The target is a bacterial acylphosphatase.

Target sequence: MKGVHLRIGGKVQGVFFRAFTRDLANSLGICGFVQNEPDGSVTVEAEGPAERIQSFIEGLRTGPPRAKVMTFALEEQPEKGYVGFELRR

Starting minibinder sequence: MSPMEMIEEADAAAKSGDKAEQRRVLRQFKRFAREFLKNLPLDNEADLDLQEYLAKSGPELIAEMQ

Backbone model:
Amino acid sequence: MKGVHLRIGGKVQGVFFRAFTRDLANSLGICGFVQNEPDGSVTVEAEGPAERIQSFIEGLRTGPPRAKVMTFALEEQPEKGYVGFELRR
Amino acid sequence: MSPMEMIEEADAAAKSGDKAEQRRVLRQFKRFAREFLKNLPLDNEADLDLQEYLAKSGPELIAEMQ
């Protein structure tokens, strides 16, 4: 199991990014959350098997069709025990 | 049709250069948006995300396919 904290910038709000992230996480069995930030960025925390987390990260670098991911900050973190994947405000 | 499927189809049609397909998909997209907004559940974060998409990306797609 691997945990990550992501801060994603660019054209990532108003493009269905949060729901895309939840759908991707659910398809990979990943738990955590996704949240819009006031500065226009998106925060994601995710935990799951290392190979699944890598696939998740690769999918987020692409994003949904109209997203433009311009910055992608990643930090590893200890597992926090998330259950399911939540869209937060 | 799921929201993600509609979003992908609209983007693909906008890029296709096929005017007949763009017109058909644009009608589907407008119908999808109308039905969603007519029946919107307001306390679901995924539906709010779709509403934001329709507000910000929808006009861009319509302009690209006209």

All structures and binding outcomes described here were computed, and none was measured.

Trial 1 made the binder mutations D11F, L50M and E60Y. Asp11 lay against target Pro65 and formed a salt bridge with Arg66, Leu50 touched target Phe16, and Glu60 paired with target Lys11 and Arg66. The combination was predicted to be very harmful, and the starting design remained the incumbent. The variant could not be placed reliably on the target. Replacing two acids with aromatic rings probably cost it favorable charge pairing, though no single mutation could be blamed.

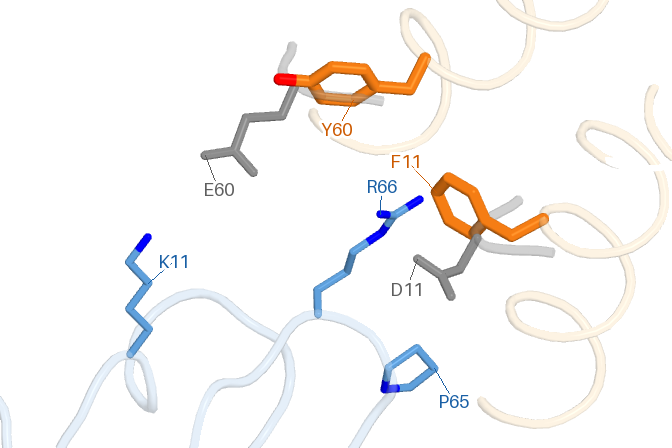
D11F and E60Y near target Lys11, Pro65 and Arg66, with old side chains in gray, new ones in orange and target residues in blue. Here and below, any dashes link polar atoms that lie close in one sampled model; a bond that most other predictions lack is treated as absent in the text.

Trial 2 combined D11Q, E52D and K56Q. Besides Asp11's contacts, these affected Glu52's salt bridge to target Arg18 and Lys56's contact with target Gly14. By the model, the variant was far less likely to bind, and it was dropped. No dependable binding arrangement emerged. Neutralizing one acid and shortening another may have weakened the hold on both target arginines at once.

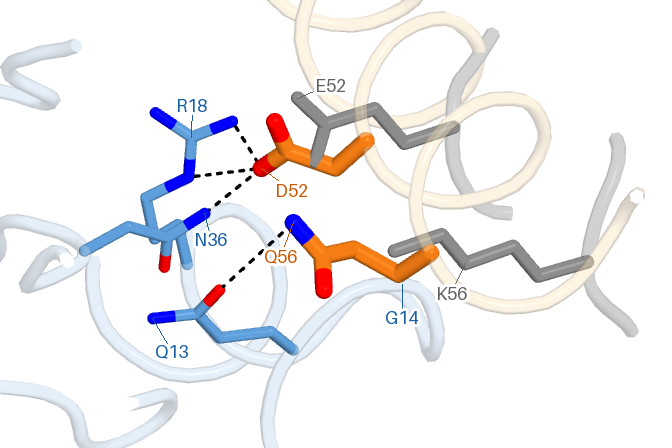
E52D and K56Q with target Gln13, Gly14, Arg18 and Asn36.

Trial 3 introduced E45A, A46Y and E52S. Glu45 and Glu52 both paired with target Arg18, and Glu45 also rested against target Leu87 and Arg89. Ala46 only grazed target Phe16, Arg22 and Leu87. The set was predicted to be severely harmful and was discarded. Its position on the target was uncertain, plausibly because Arg18 lost acidic partners or because tyrosine crowded the alanine's space.

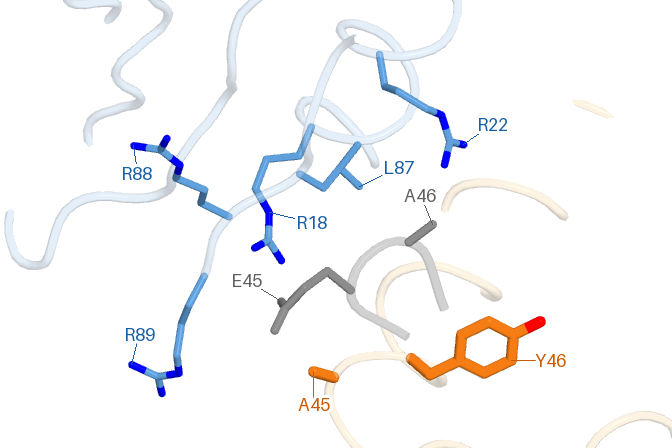
E45A and A46Y, superimposed on the earlier design's pose, with target Arg18, Arg22, Leu87, Arg88 and Arg89.

Trial 4 tested E8R alone, at a first-helix glutamate that just brushed target Pro65. The mutation was predicted to be helpful, and the variant became the incumbent. Arg8 lightly touched target Phe20 and Pro65, while binder Met4 gained a contact with Phe20. The longer side chain may have helped this helix settle against the target's nonpolar rings.

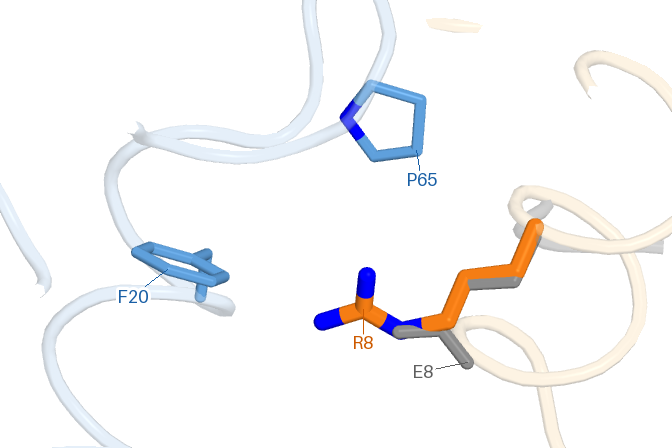
E8R beside target Phe20 and Pro65.

Trial 5 made L50I, S57A and L61I in the third helix. Leu50 touched target Phe16, Ser57 hydrogen-bonded to the backbone of target Gly14, and Leu61 leaned on target Arg66. This variant was much less likely to bind, by the model, and was rejected. It had no well-defined placement. Alanine lacks serine's hydrogen-bonding hydroxyl, and isoleucine branches closer to the backbone than leucine, so either kind of change could have spoiled the fit.

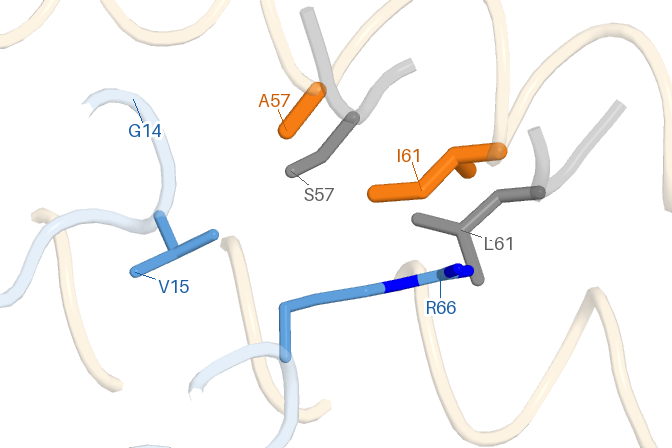
S57A and L61I with target Gly14, Val15 and Arg66.

Trial 6 brought in E45V, E52F and K56L. In the incumbent, Glu45 formed salt bridges with target Arg18 and Arg89 and touched Leu87, Glu52 paired with Arg18, and Lys56 lay against target Gly14. These mutations were predicted to be very harmful together and were not kept. The model again found no trustworthy complex. As in trial 3, both glutamates were gone, suggesting that this basic patch needed charged partners.

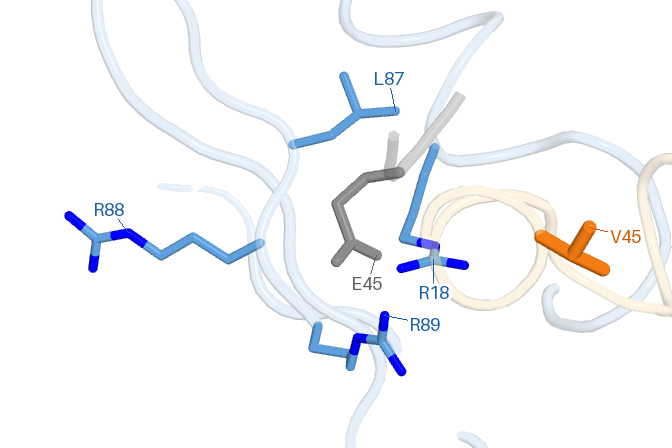
E45V, superimposed on the earlier design's pose, with target Arg18, Leu87, Arg88 and Arg89.

Trial 7 isolated L50M, at the leucine touching target Phe16. The change was predicted to be harmful, so leucine stayed. Met50 still contacted Phe16. Its more flexible chain may have fitted the ring less snugly, but the contacts showed no clear difference.

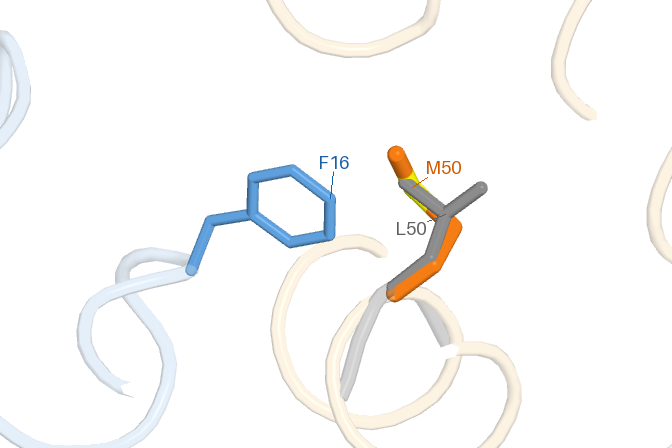
L50M against target Phe16.

Trial 8 made K38R, at a second-helix lysine with no consistent target contact. By the model, the variant was less likely to bind, and it was set aside. Arg38 did not engage the target either, leaving the result unexplained.

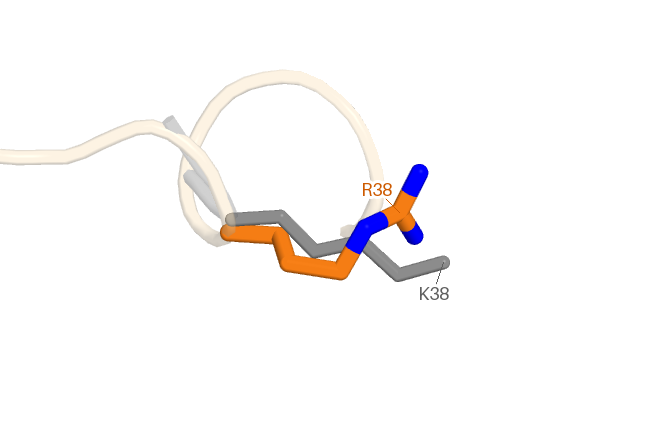
K38R, with no target residue close enough to be drawn.

Trial 9 joined L50M, E52D and Y53E. Leu50 touched target Phe16, Glu52 paired with target Arg18, and Tyr53 covered target Val15 and Phe16. The trio was predicted to be highly harmful and was abandoned. No reliable complex formed in the model. Putting a charge in place of an aromatic ring against nonpolar residues was a plausible cause, although Y53E was not tested alone.

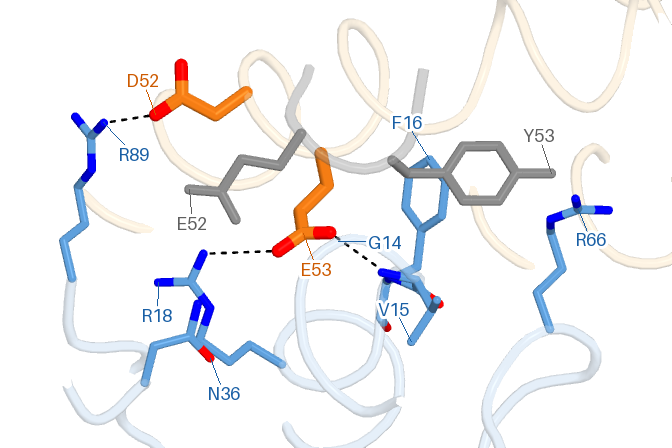
Y53E and E52D with target Gly14, Val15, Phe16, Arg18, Asn36, Arg66 and Arg89.

Trial 10 made R8I, D49E and K56S. Arg8 skimmed target Phe20 and Pro65, and Lys56 touched target Gly14. Asp49 lay against target Phe16 and Arg18, formed a salt bridge with Arg18, and hydrogen-bonded to the backbone of Arg18 and Ala19. The set was predicted to be harmless but no improvement, so the incumbent stood. Glu49 kept those interactions and added a hydrogen bond to the backbone of target Phe17, and Ser56 still touched Gly14. Ile8 brushed only Pro65, which binder Ile7 no longer contacted. The site seemed to accept either acid at position 49, and gains and losses may have canceled.

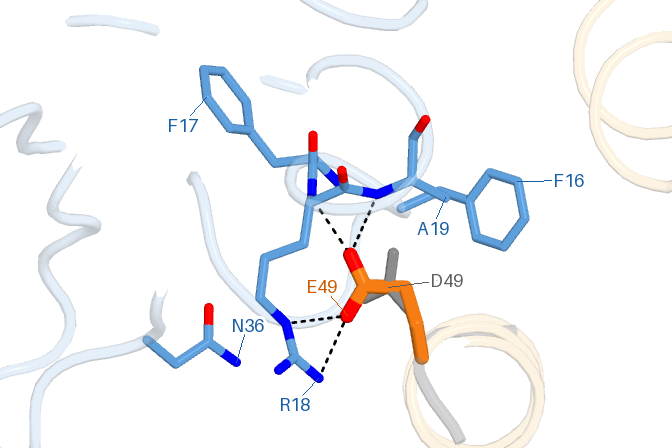
D49E with target Phe16, Phe17, Arg18, Ala19 and Asn36.

Trial 11 combined K56E, L61V and M65L. Lys56 touched target Gly14, Leu61 rested on target Arg66, and binder Met65 had no lasting target contact. The variant was more likely to bind, by the model, and all three mutations were carried forward. Glu56 and Val61 kept their predecessors' contacts, Leu65 stayed clear of the target, and binder Asp11 lost its salt bridge to Arg66. The contacts did not explain the gain, though exchanging lysine for glutamate may have suited this positively charged target surface.

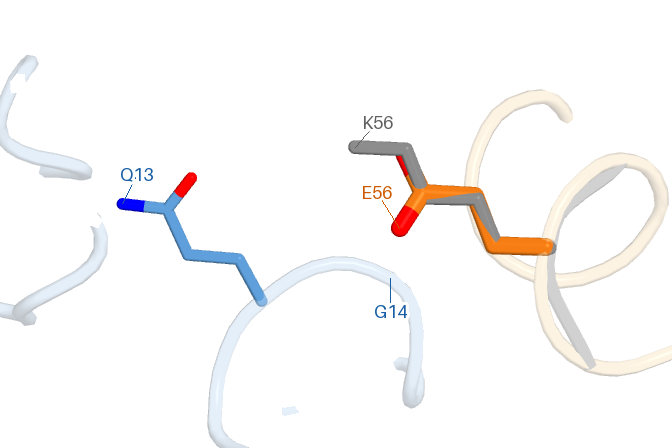
K56E near target Gln13 and Gly14.

Trial 12 made K38R, N44D and L50M. Binder Lys38 and the loop residue Asn44 had no regular target partners, while Leu50 touched target Phe16. Together the mutations were predicted to be harmful, and none was retained. Only Met50 contacted the target, again at Phe16. The result agreed with the earlier separate tests of K38R and L50M.

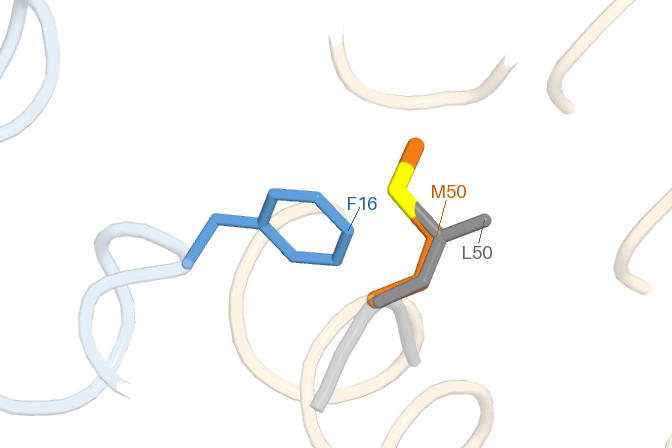
L50M next to target Phe16.

Trial 13 applied L50M alone to the current incumbent, where Leu50 still met target Phe16. Once more the variant was less likely to bind, by the model, and was dropped. Methionine kept the contact, so any disadvantage probably lay in finer details of fit.

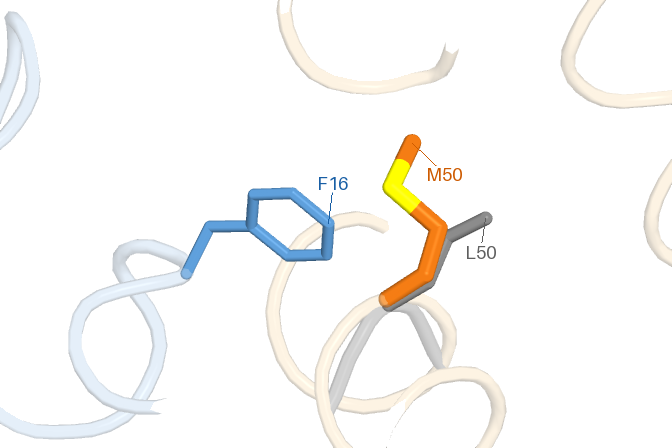
L50M and target Phe16.

Trial 14 introduced E9A in the first helix, L37R in the second and P41N in a loop. None of the original residues had a sustained target contact. The combination was predicted to be helpful and became the incumbent. The new residues also stayed off the target, but binder Glu45 regained its salt bridge to target Arg89, which had lapsed. An indirect effect on the binder's shape was possible, with no way to credit one mutation.

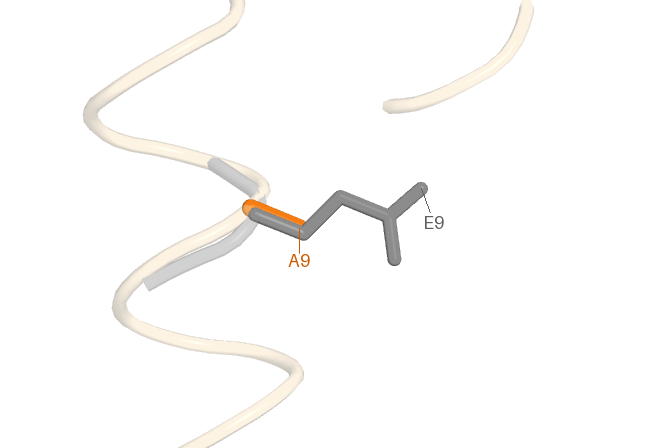
E9A, with no target residue near enough to be shown.

Trial 15 tested E52D alone. Glu52 paired with target Arg18 and by now also hydrogen-bonded to target Asn36. The shortening was predicted to be harmless, with no advantage, and glutamate was kept. Asp52 made only glancing contact with target Gly14 and Arg18. That salt bridge therefore appeared dispensable here, perhaps because binder Glu45 and Asp49 could still serve Arg18. E52D alone was thus unlikely to explain trials 2 and 9.

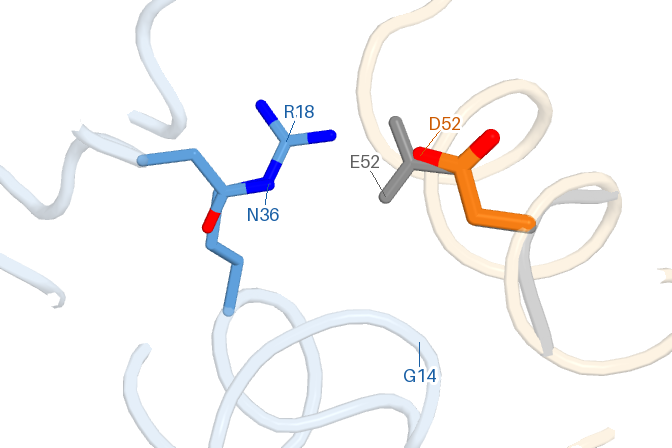
E52D with target Gly14, Arg18 and Asn36.

Trial 16 made K30R, N44D and L50M. Binder Lys30 and Asn44 did not consistently reach the target, and Leu50 touched target Phe16. By the model, the variant was about as likely to bind as the incumbent, which stayed. Met50 kept the Phe16 contact, and the other two remained unengaged. Methionine's earlier cost apparently depended on the surrounding sequence or was offset here.

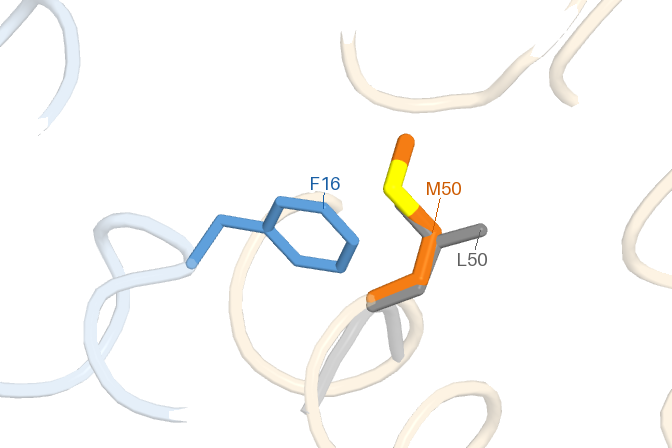
L50M alongside target Phe16.

Trial 17 combined D11N, E52Y and E60D. Asp11 touched target Pro65, Glu52 engaged target Arg18 and Asn36, and Glu60 paired with target Lys11 and Arg66. The set was predicted to be very harmful and was rejected. The binder shifted on the target, and none of the new residues held a stable contact. Removing two acids and shortening a third may have loosened charge pairing at both ends of the site.

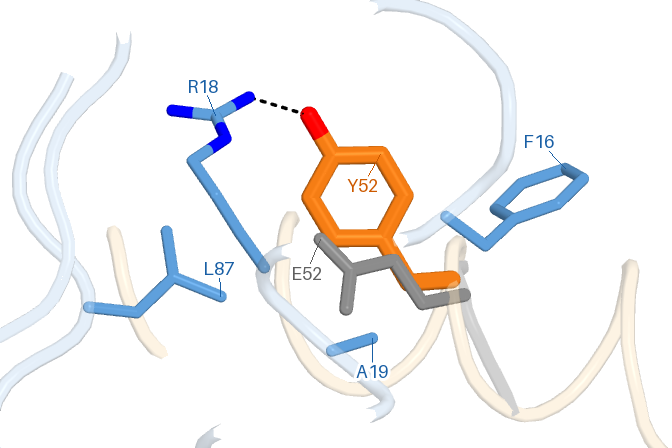
E52Y with target Phe16, Arg18, Ala19 and Leu87, the old binder superimposed on the variant's pose.

Trial 18 made Q28L, K38R and L50M. Gln28 and Lys38, in the binder's second helix, lacked persistent target contacts, while Leu50 met target Phe16. These mutations were predicted to be harmless, but brought no gain and were not adopted. Of the new residues, only Met50 touched the target, still at Phe16. The contacts did not reveal why two previously unfavorable mutations were tolerated here.

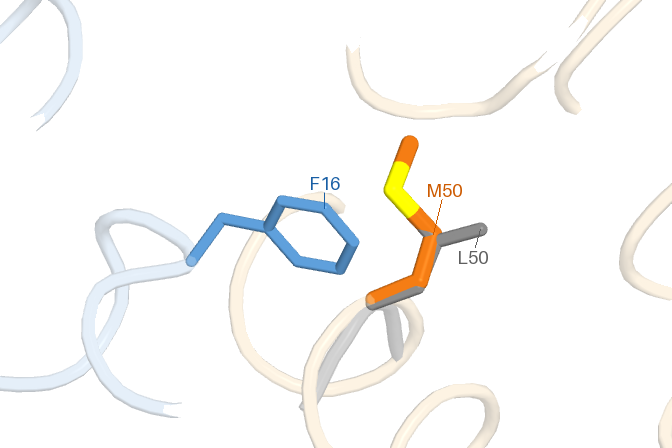
L50M by the ring of target Phe16.

Trial 19 introduced P3A, L50W and E52K. Pro3 and Leu50 both touched target Phe16, and Glu52 engaged target Arg18 and Asn36. The variant was less likely to bind, by the model, so the incumbent remained. Ala3 and Trp50 still contacted Phe16, Lys52 lay against target Gln13 and Gly14 instead, and binder Tyr53 gained a contact with Gly14. Repulsion between lysine and Arg18, or a poorer fit around Phe16, could have accounted for the loss.

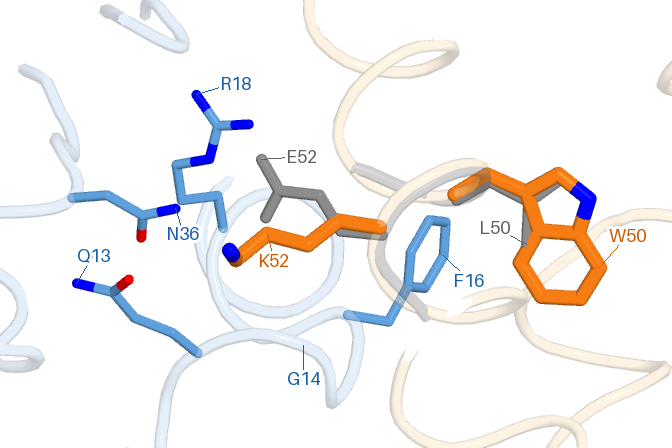
E52K and L50W with target Gln13, Gly14, Phe16, Arg18 and Asn36.

The best design overall came from trial 14 and carried E8R, E9A, L37R, P41N, K56E, L61V and M65L. By the model, it was far more likely to bind than the starting design, and its interface was predicted with confidence.

Final sequence: MSPMEMIRAADAAAKSGDKAEQRRVLRQFKRFAREFRKNLNLDNEADLDLQEYLAESGPEVIAELQ

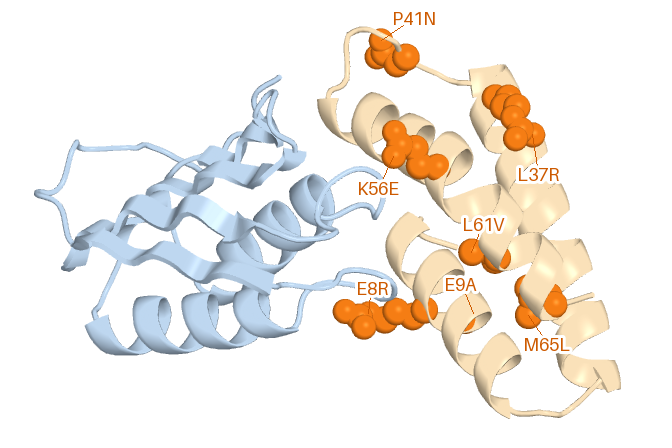
The final complex, with the target in pale blue, the binder in pale orange and side chains that differ from the start as orange spheres.

The predictions favored a binder with a nonpolar center flanked by acids. Binder Pro3, Met4, Ile7, Leu50 and Tyr53 surrounded target Phe16, with Met4 extending to Phe20, Ile7 to Pro65 and Tyr53 to Val15. Leucine was the preferred residue at position 50, where methionine was at best neutral. Beside this center, binder Ser57 offered a small hydroxyl side chain to the backbone of target Gly14.

On one flank, binder Glu45, Asp49 and Glu52 met target Arg18, with Glu45 also reaching Arg89 and the acid at position 49 gripping the target backbone. Either acid appeared acceptable at positions 49 and 52. On the other flank, binder Glu60 paired with target Lys11 and Arg66, and Glu64 with Arg66. Arginine at binder position 8 was the only mutation predicted to help on its own, while Glu56, Val61 and the changes away from the interface were favored only as parts of groups.

The predictions disfavored variants that stripped away several interface acids, placed lysine at position 52, put a charge in place of Tyr53 or removed Ser57's hydroxyl. Each of those changes came with other mutations, so these were warnings about combinations rather than firm rules for single positions.